Student: The target is phospholipase D from an Alphaproteobacteria bacterium: MFRVALSLTLAALSPAVPASSLAPGAAIAVCFSPEENCAAFADRAIGNAEREILVGAYGLTNGSSIVEALIRAKQRGIDVRLIADKTTPCERNSAVEPLTAAGVPIWIDDQARIAHAKTMVIDGAITLTGSYNWTRGAASNSENLNLISSPEVAAAYAAHWRQRLAVSVRFDRKEDWCRVATTDAR

The starting nanobody is: QVQLVESGGGSVQAGGSLRLSCAASGRTSSIYSMAWFRQAPGKERENVAVIDLKDGDTYYAESVKGRFTISRDNAKNTVYLQMNSLKPEDTAVYYCAAARFFFGFRVFGNAGNYWGQGTQVTVSS

Where do they meet?

Tutor: The binder's third complementarity-determining loop, CDR3, runs along a target strand and adjoining loop. Numbering each chain sequentially, binder Arg106, Phe108 and Asn110 form backbone hydrogen bonds with target Val30, Ile28 and Ala26. Binder Phe101 occupies a largely hydrophobic patch. Salt bridges join binder Arg100 to target Glu50 and Asp123, binder Arg106 to target Glu36, and binder Asp52 and Asp57 to target Arg44. Every structure and binding outcome here is computed rather than measured.

Student: In CDR3, Phe101 rests against target Ala27, Ala29, Leu147 and Ser149, Arg106 contacts target Val30, Phe32 and Glu36, Asn110 bonds to target Ala26, and Ala111 has no stable partner. Does F101Y+R106G+N110W+A111Y help or harm binding?

Tutor: It harms predicted binding, and the mutant cannot be placed reliably. Losing arginine's salt bridge may contribute, but the four effects are inseparable. The starting design remains our template, the best so far.

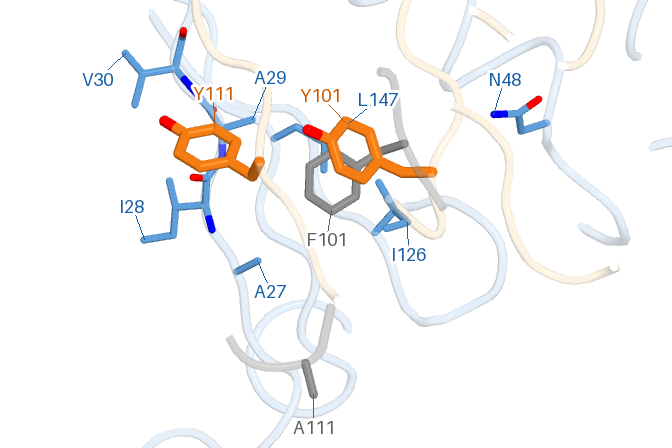
F101Y and A111Y are overlaid near target Ala27, Ala29 and Leu147, with old side chains gray, new ones orange and target residues blue. Only one of the repeated predictions is pictured each time, with dashes for its possible hydrogen bonds; only those that persist from model to model count as bonds in the text.

Student: Phe102 grazes target Ala29, Phe108 contacts target Ile28 and Val30, and Ala111 and Asn113 lack regular partners. Is F102D+F108Y+A111G+N113I likely to make the binder stickier?

Tutor: Yes, it is predicted to be stickier, and becomes the template. Asp102 forms a salt bridge with target Arg44, while Tyr108 keeps its backbone bond and lies against target Ile28 and Val30. Gly111 makes backbone bonds with target Ala26 and Ala27, as Gly112 and Ile113 do with target Ala23. Framework Leu4 also reaches target Ser20. Charge matching and longer backbone pairing probably help, though no single substitution can take the credit.

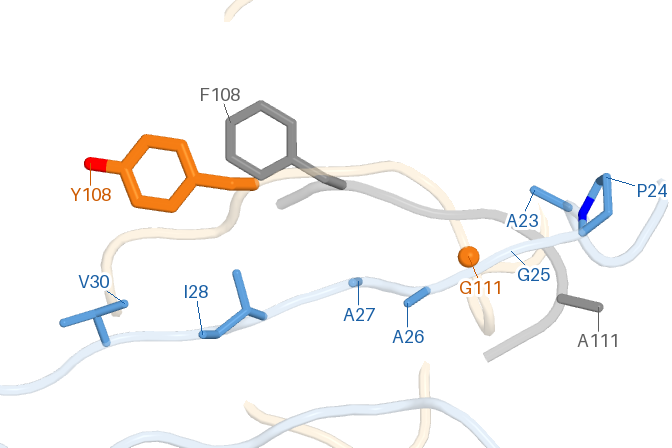
F108Y and A111G are overlaid near target Ala26, Ala27, Ile28 and Val30.

Student: Asn110 now only skims target Ala23, Pro24, Ala26 and Ala27, while Gly112 bonds to target Ala23. Does N110Y+G112L make a better binder?

Tutor: No, a far worse one in the prediction, with no dependable binding arrangement. Bulkier side chains may keep the two backbones apart.

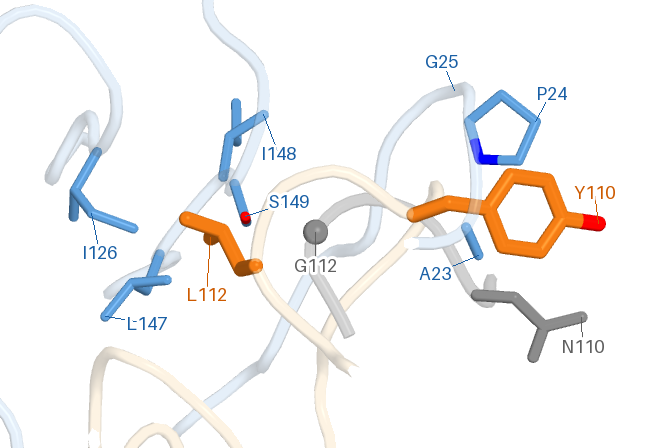
N110Y and G112L are overlaid near target Ala23, Pro24 and Ser149.

Student: Tyr32 in CDR1 leans on target Asn48, and Phe105 in CDR3 on target Cys31, Glu36 and Phe41. Would you keep Y32S+F105A or drop it?

Tutor: Keep it; predicted binding improves, so this is the new template. Ser32 hydrogen-bonds to target Asn48, and Ala105 only brushes target Glu36. A small polar residue may suit the asparagine's amide better than a ring does. The contacts don't explain why giving up Phe105 is tolerated, and neither substitution appears alone.

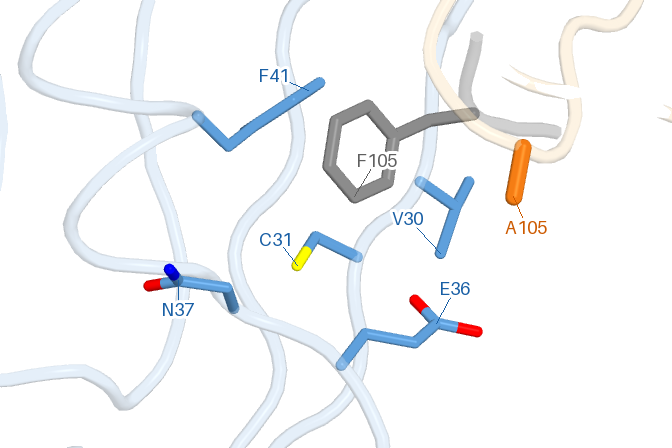
F105A is shown beside target Cys31, Glu36 and Phe41.

Student: In CDR2, Lys54 lightly touches target Gly47 and Tyr59 has no lasting contact. In CDR3, Gly109 skims target Ala26 and Ala27, and Asn110 again bonds to target Ala26. If K54S+Y59L+G109F+N110L were built, would it beat the template?

Tutor: Probably not; it is expected to fall far short, and no convincing complex emerges. Large hydrophobic groups at 109 and 110 could disturb the backbone pairing, although the CDR2 substitutions may also matter.

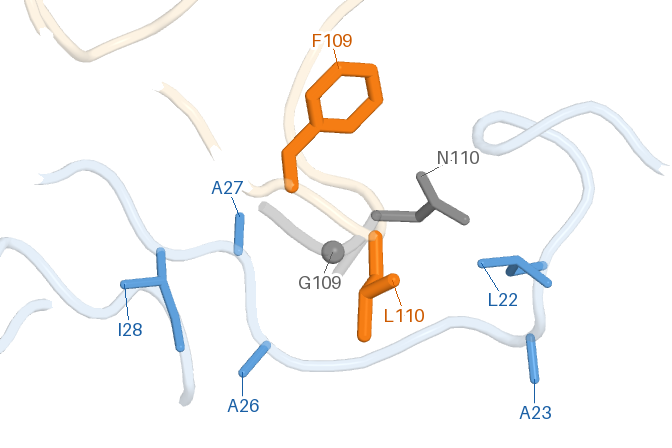
G109F and N110L are shown near target Ala23, Ala26 and Ala27.

Student: Tyr108 pairs with the backbone of target Ile28 and rests on target Val30, while Gly112 pairs with target Ala23. How does Y108D+G112I alter recognition?

Tutor: Modelled recognition worsens sharply, leaving the binder's placement uncertain. Aspartate would put a charge beside hydrophobic side chains, and branched isoleucine may not fit where glycine does. Either could be responsible.

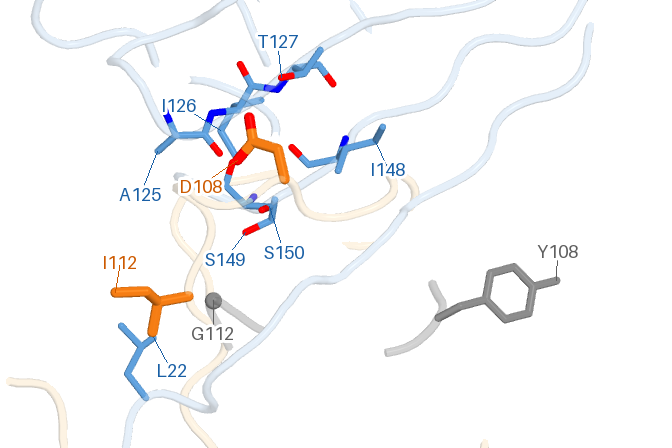
Y108D and G112I are overlaid near target Leu22, Ile126 and Ser149.

Student: Asp102 lies against target Phe41 and forms its salt bridge with target Arg44, while Tyr59 remains unengaged. Tell me plainly whether Y59G+D102E helps or harms.

Tutor: Neither, really, as computed, so the template stays. Glu102 keeps those contacts and adds a hydrogen bond to target Asn48, and Gly59 has no partner. Either acid seems able to serve the arginine, and an extra hydrogen bond need not bring a gain.

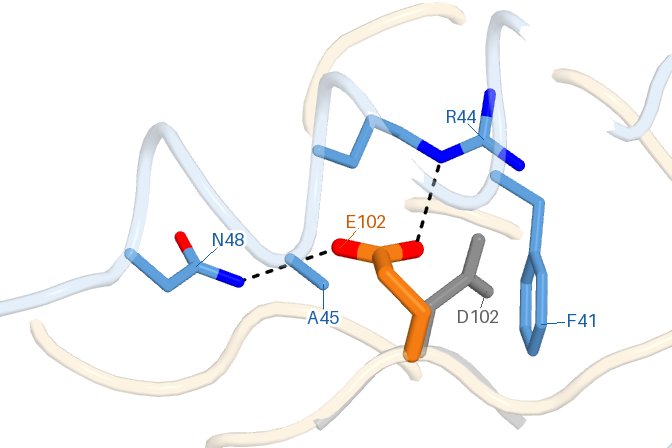
D102E is shown with target Phe41, Arg44 and Asn48.

Student: Asp52 in CDR2 now sits against target Arg44 without its original salt bridge. Is D52Q likely to make the binder stickier?

Tutor: Yes, likely stickier by the prediction, and it joins the template. Gln52 rests against the same arginine, so the contacts offer no clear explanation. With binder Asp57 and Asp102 nearby, a neutral amide may relieve crowding of negative charge.

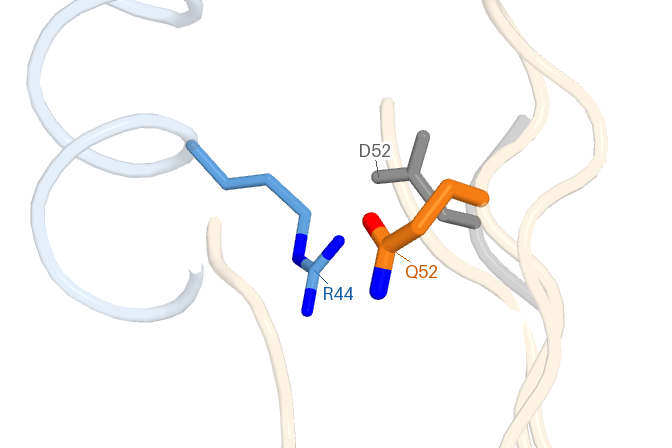
D52Q is shown beside target Arg44.

Student: Phe101 nestles against target Ile126, Leu147 and Ser149, and Tyr114 covers target Ser20, Ser21 and Leu22. Does F101W+Y114S make a better binder?

Tutor: No, it is predicted to be worse. Trp101 keeps those neighbours and adds target Ala27 and Ala29, but Ser114 has no consistent contact. Binder Ser32, Val107 and Ile113 also lose their links to target Asn48, Ala29 and Ala23, respectively. Removing tyrosine may release the end of CDR3, or the larger tryptophan may displace the loop.

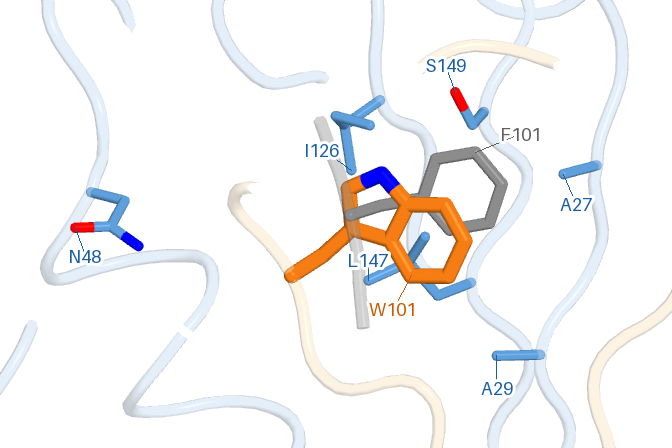
F101W is shown among target Ala27, Ala29, Ile126, Leu147 and Ser149.

Student: Gly112 has its backbone bond to target Ala23. Would you keep or drop G112E alone?

Tutor: Drop it; predicted binding suffers badly. Glu112 makes only glancing contact with target Gly25, Ser149 and Pro151. Its neighbours suffer too: Gly111 loses its bond to target Ser149, Ile113 its bond to target Ala23, and Tyr114 its contact with target Leu22. This suggests that glycine's small size or flexibility lets the whole segment settle, which also fits the leucine and isoleucine mutants.

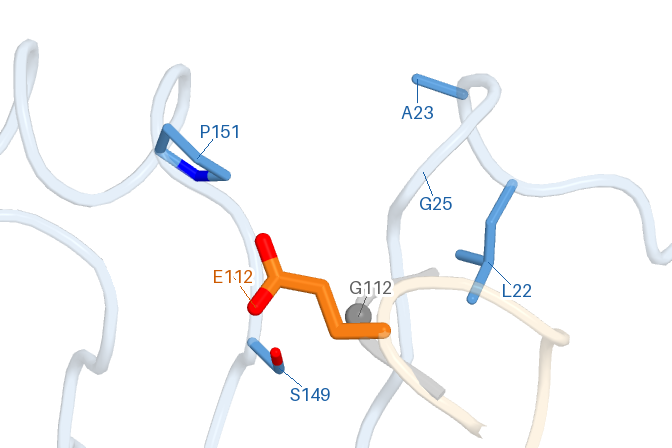
G112E is shown near target Ala23, Gly25, Ser149 and Pro151.

Student: Val107 sits against target Ala29, within the paired stretch. Assuming V107R were built, would it beat the template?

Tutor: Probably not; it is predicted to fall far short, with no well-defined way of docking. A long, charged side chain probably suits this small hydrophobic contact poorly, whereas valine is compact and favors an extended backbone.

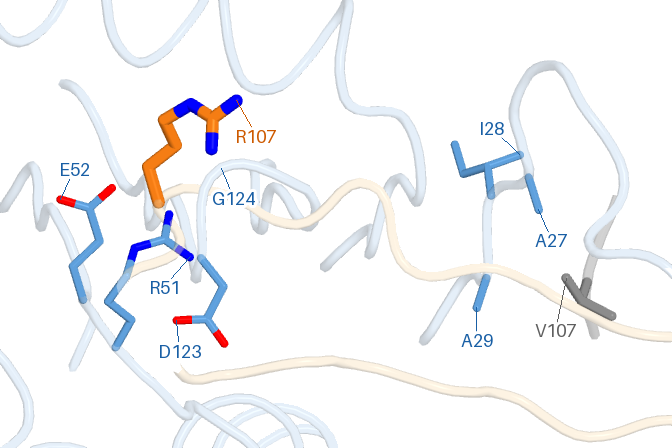
V107R is overlaid near target Ala27, Ile28 and Ala29.

Student: The backbone of Gly111 bonds to target Ala26 and Ser149. How does going back with G111A alter recognition?

Tutor: Predicted recognition worsens. Ala111 rests against target Ala26 without those bonds. Binder Asn110 loses its backbone bond to target Ala26, Arg100 its salt bridge to target Asp123, and Arg106 its packing against target Val30. Even a methyl group seems enough to shift the loop, which supports a role for A111G in the earlier gain.

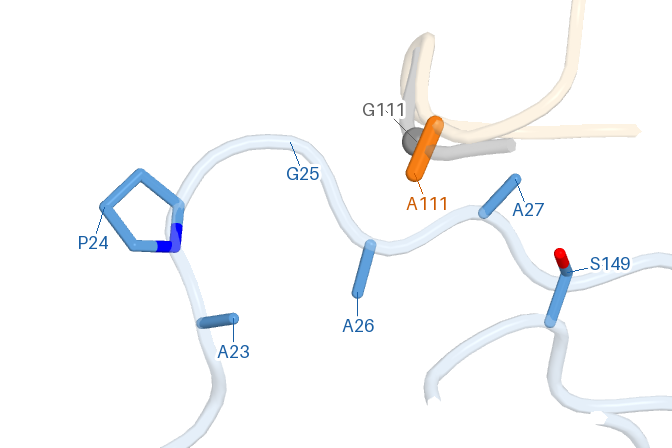
G111A is shown beside target Ala26, Ala27 and Ser149.

Student: Ser30 in CDR1 just reaches target Glu50. Does S30D help or harm?

Tutor: Neither, really; computed binding is about level, and the template stays. Asp30 puts a negative charge near the target's glutamate, but this peripheral position may be exposed enough for water to soften the repulsion.

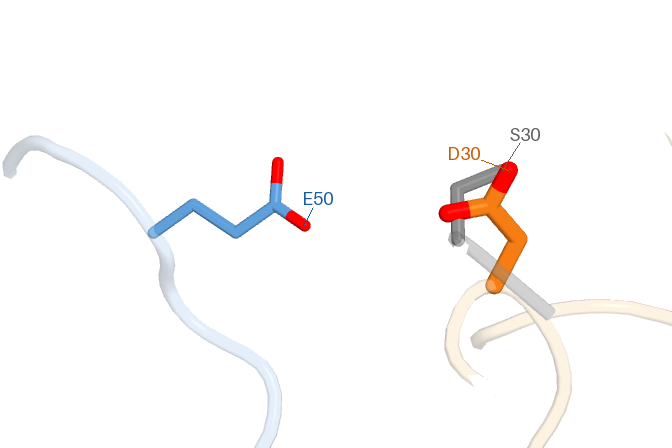
S30D is shown beside target Glu50.

Student: Ser32 bonds to target Asn48, Val107 touches target Ala29, and Tyr108 and Gly112 pair with target Ile28 and Ala23. Is S32T+V107E+Y108W+G112I likely to be stickier?

Tutor: No, it is expected to be far less sticky, and its position on the target is unresolved. Charging 107 and replacing Gly112 are plausible causes, given the single substitutions there. We learn little about Thr32 or Trp108 individually.

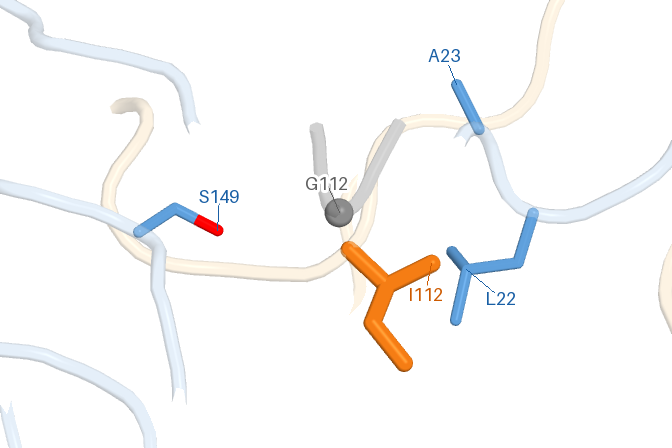
G112I is overlaid near target Leu22, Ala23 and Ser149.

Student: Lys54 brushes target Gly47 and Asn48, and Phe103 in CDR3 grazes target Ala29. Does K54R+F103L make a better binder?

Tutor: No, predicted binding is hardly different, so it isn't carried forward. Arg54 hydrogen-bonds to target Asn48 and the backbone of target Gly47, and CDR1 gains contacts with target Asn48 and Glu50. However, Arg54 approaches the like charge of target Arg76, Leu103 has no firm contact, and Arg106 loses a hydrogen bond to target Val30. The gains and losses may cancel.

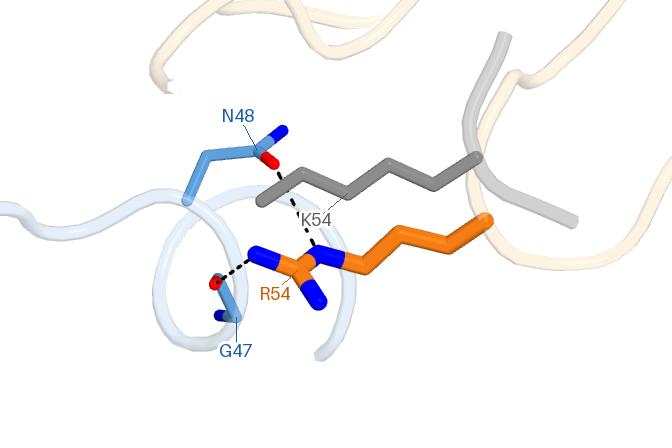
K54R is shown with target Gly47 and Asn48.

Student: Ser32 bonds to target Asn48, Tyr108 to target Ile28, Gly111 to target Ala26 and Ser149, and Gly112 to target Ala23. Would you keep S32G+Y108T+G111E+G112L?

Tutor: Drop it; modelled binding suffers greatly, with no trustworthy fit to inspect. Replacing both glycines probably obstructs the close backbone approach, though the other substitutions could add to the damage.

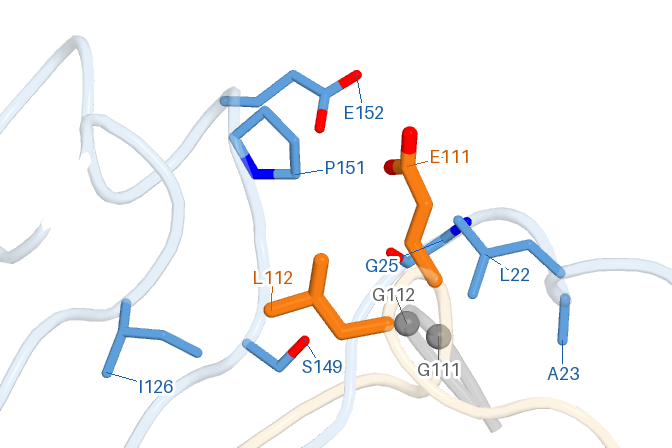
G111E and G112L are overlaid near target Ala23, Gly25 and Ser149.

Student: Which design comes out best overall?

Tutor: The template carrying Y32S+D52Q+F102D+F105A+F108Y+A111G+N113I: QVQLVESGGGSVQAGGSLRLSCAASGRTSSISSMAWFRQAPGKERENVAVIQLKDGDTYYAESVKGRFTISRDNAKNTVYLQMNSLKPEDTAVYYCAAARFDFGARVYGNGGIYWGQGTQVTVSS

It is predicted to bind far better than the starting nanobody, with moderate confidence in the modelled interface.

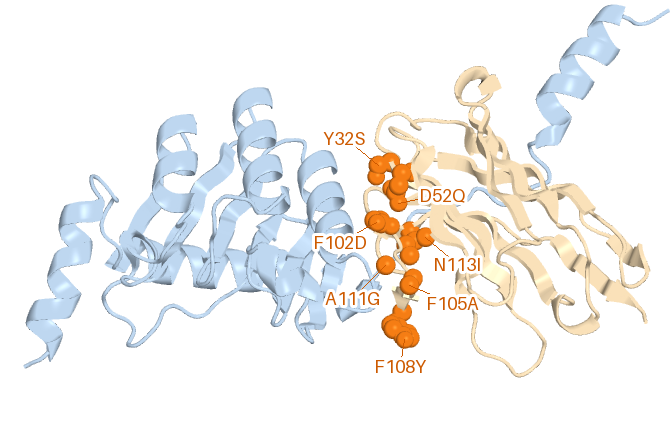
The final complex shows the target in pale blue and the binder in pale orange, with side chains that differ from the start as orange spheres.

Student: What does this target want from a binder?

Tutor: The predictions favor a CDR3 whose backbone pairs closely with the target from Ala23 to Val30. That means glycine at binder 111 and 112 and a compact hydrophobic residue such as valine at 107. The best design also has aromatics at 101, 108 and 114, against target Leu147, Ile28 and Leu22 respectively, though their separate contributions are untested.

Around that core, the predictions favor binder Arg100 facing target Glu50 and Asp123, and binder Arg106 facing target Glu36. Target Arg44 is served by acids at binder 57 and 102 with neutral glutamine at 52, and target Asn48 by a small polar residue at binder 32. Avoid charge at binder 107 and any side chain at 111 or 112, and be wary of bulk at 109 and 110.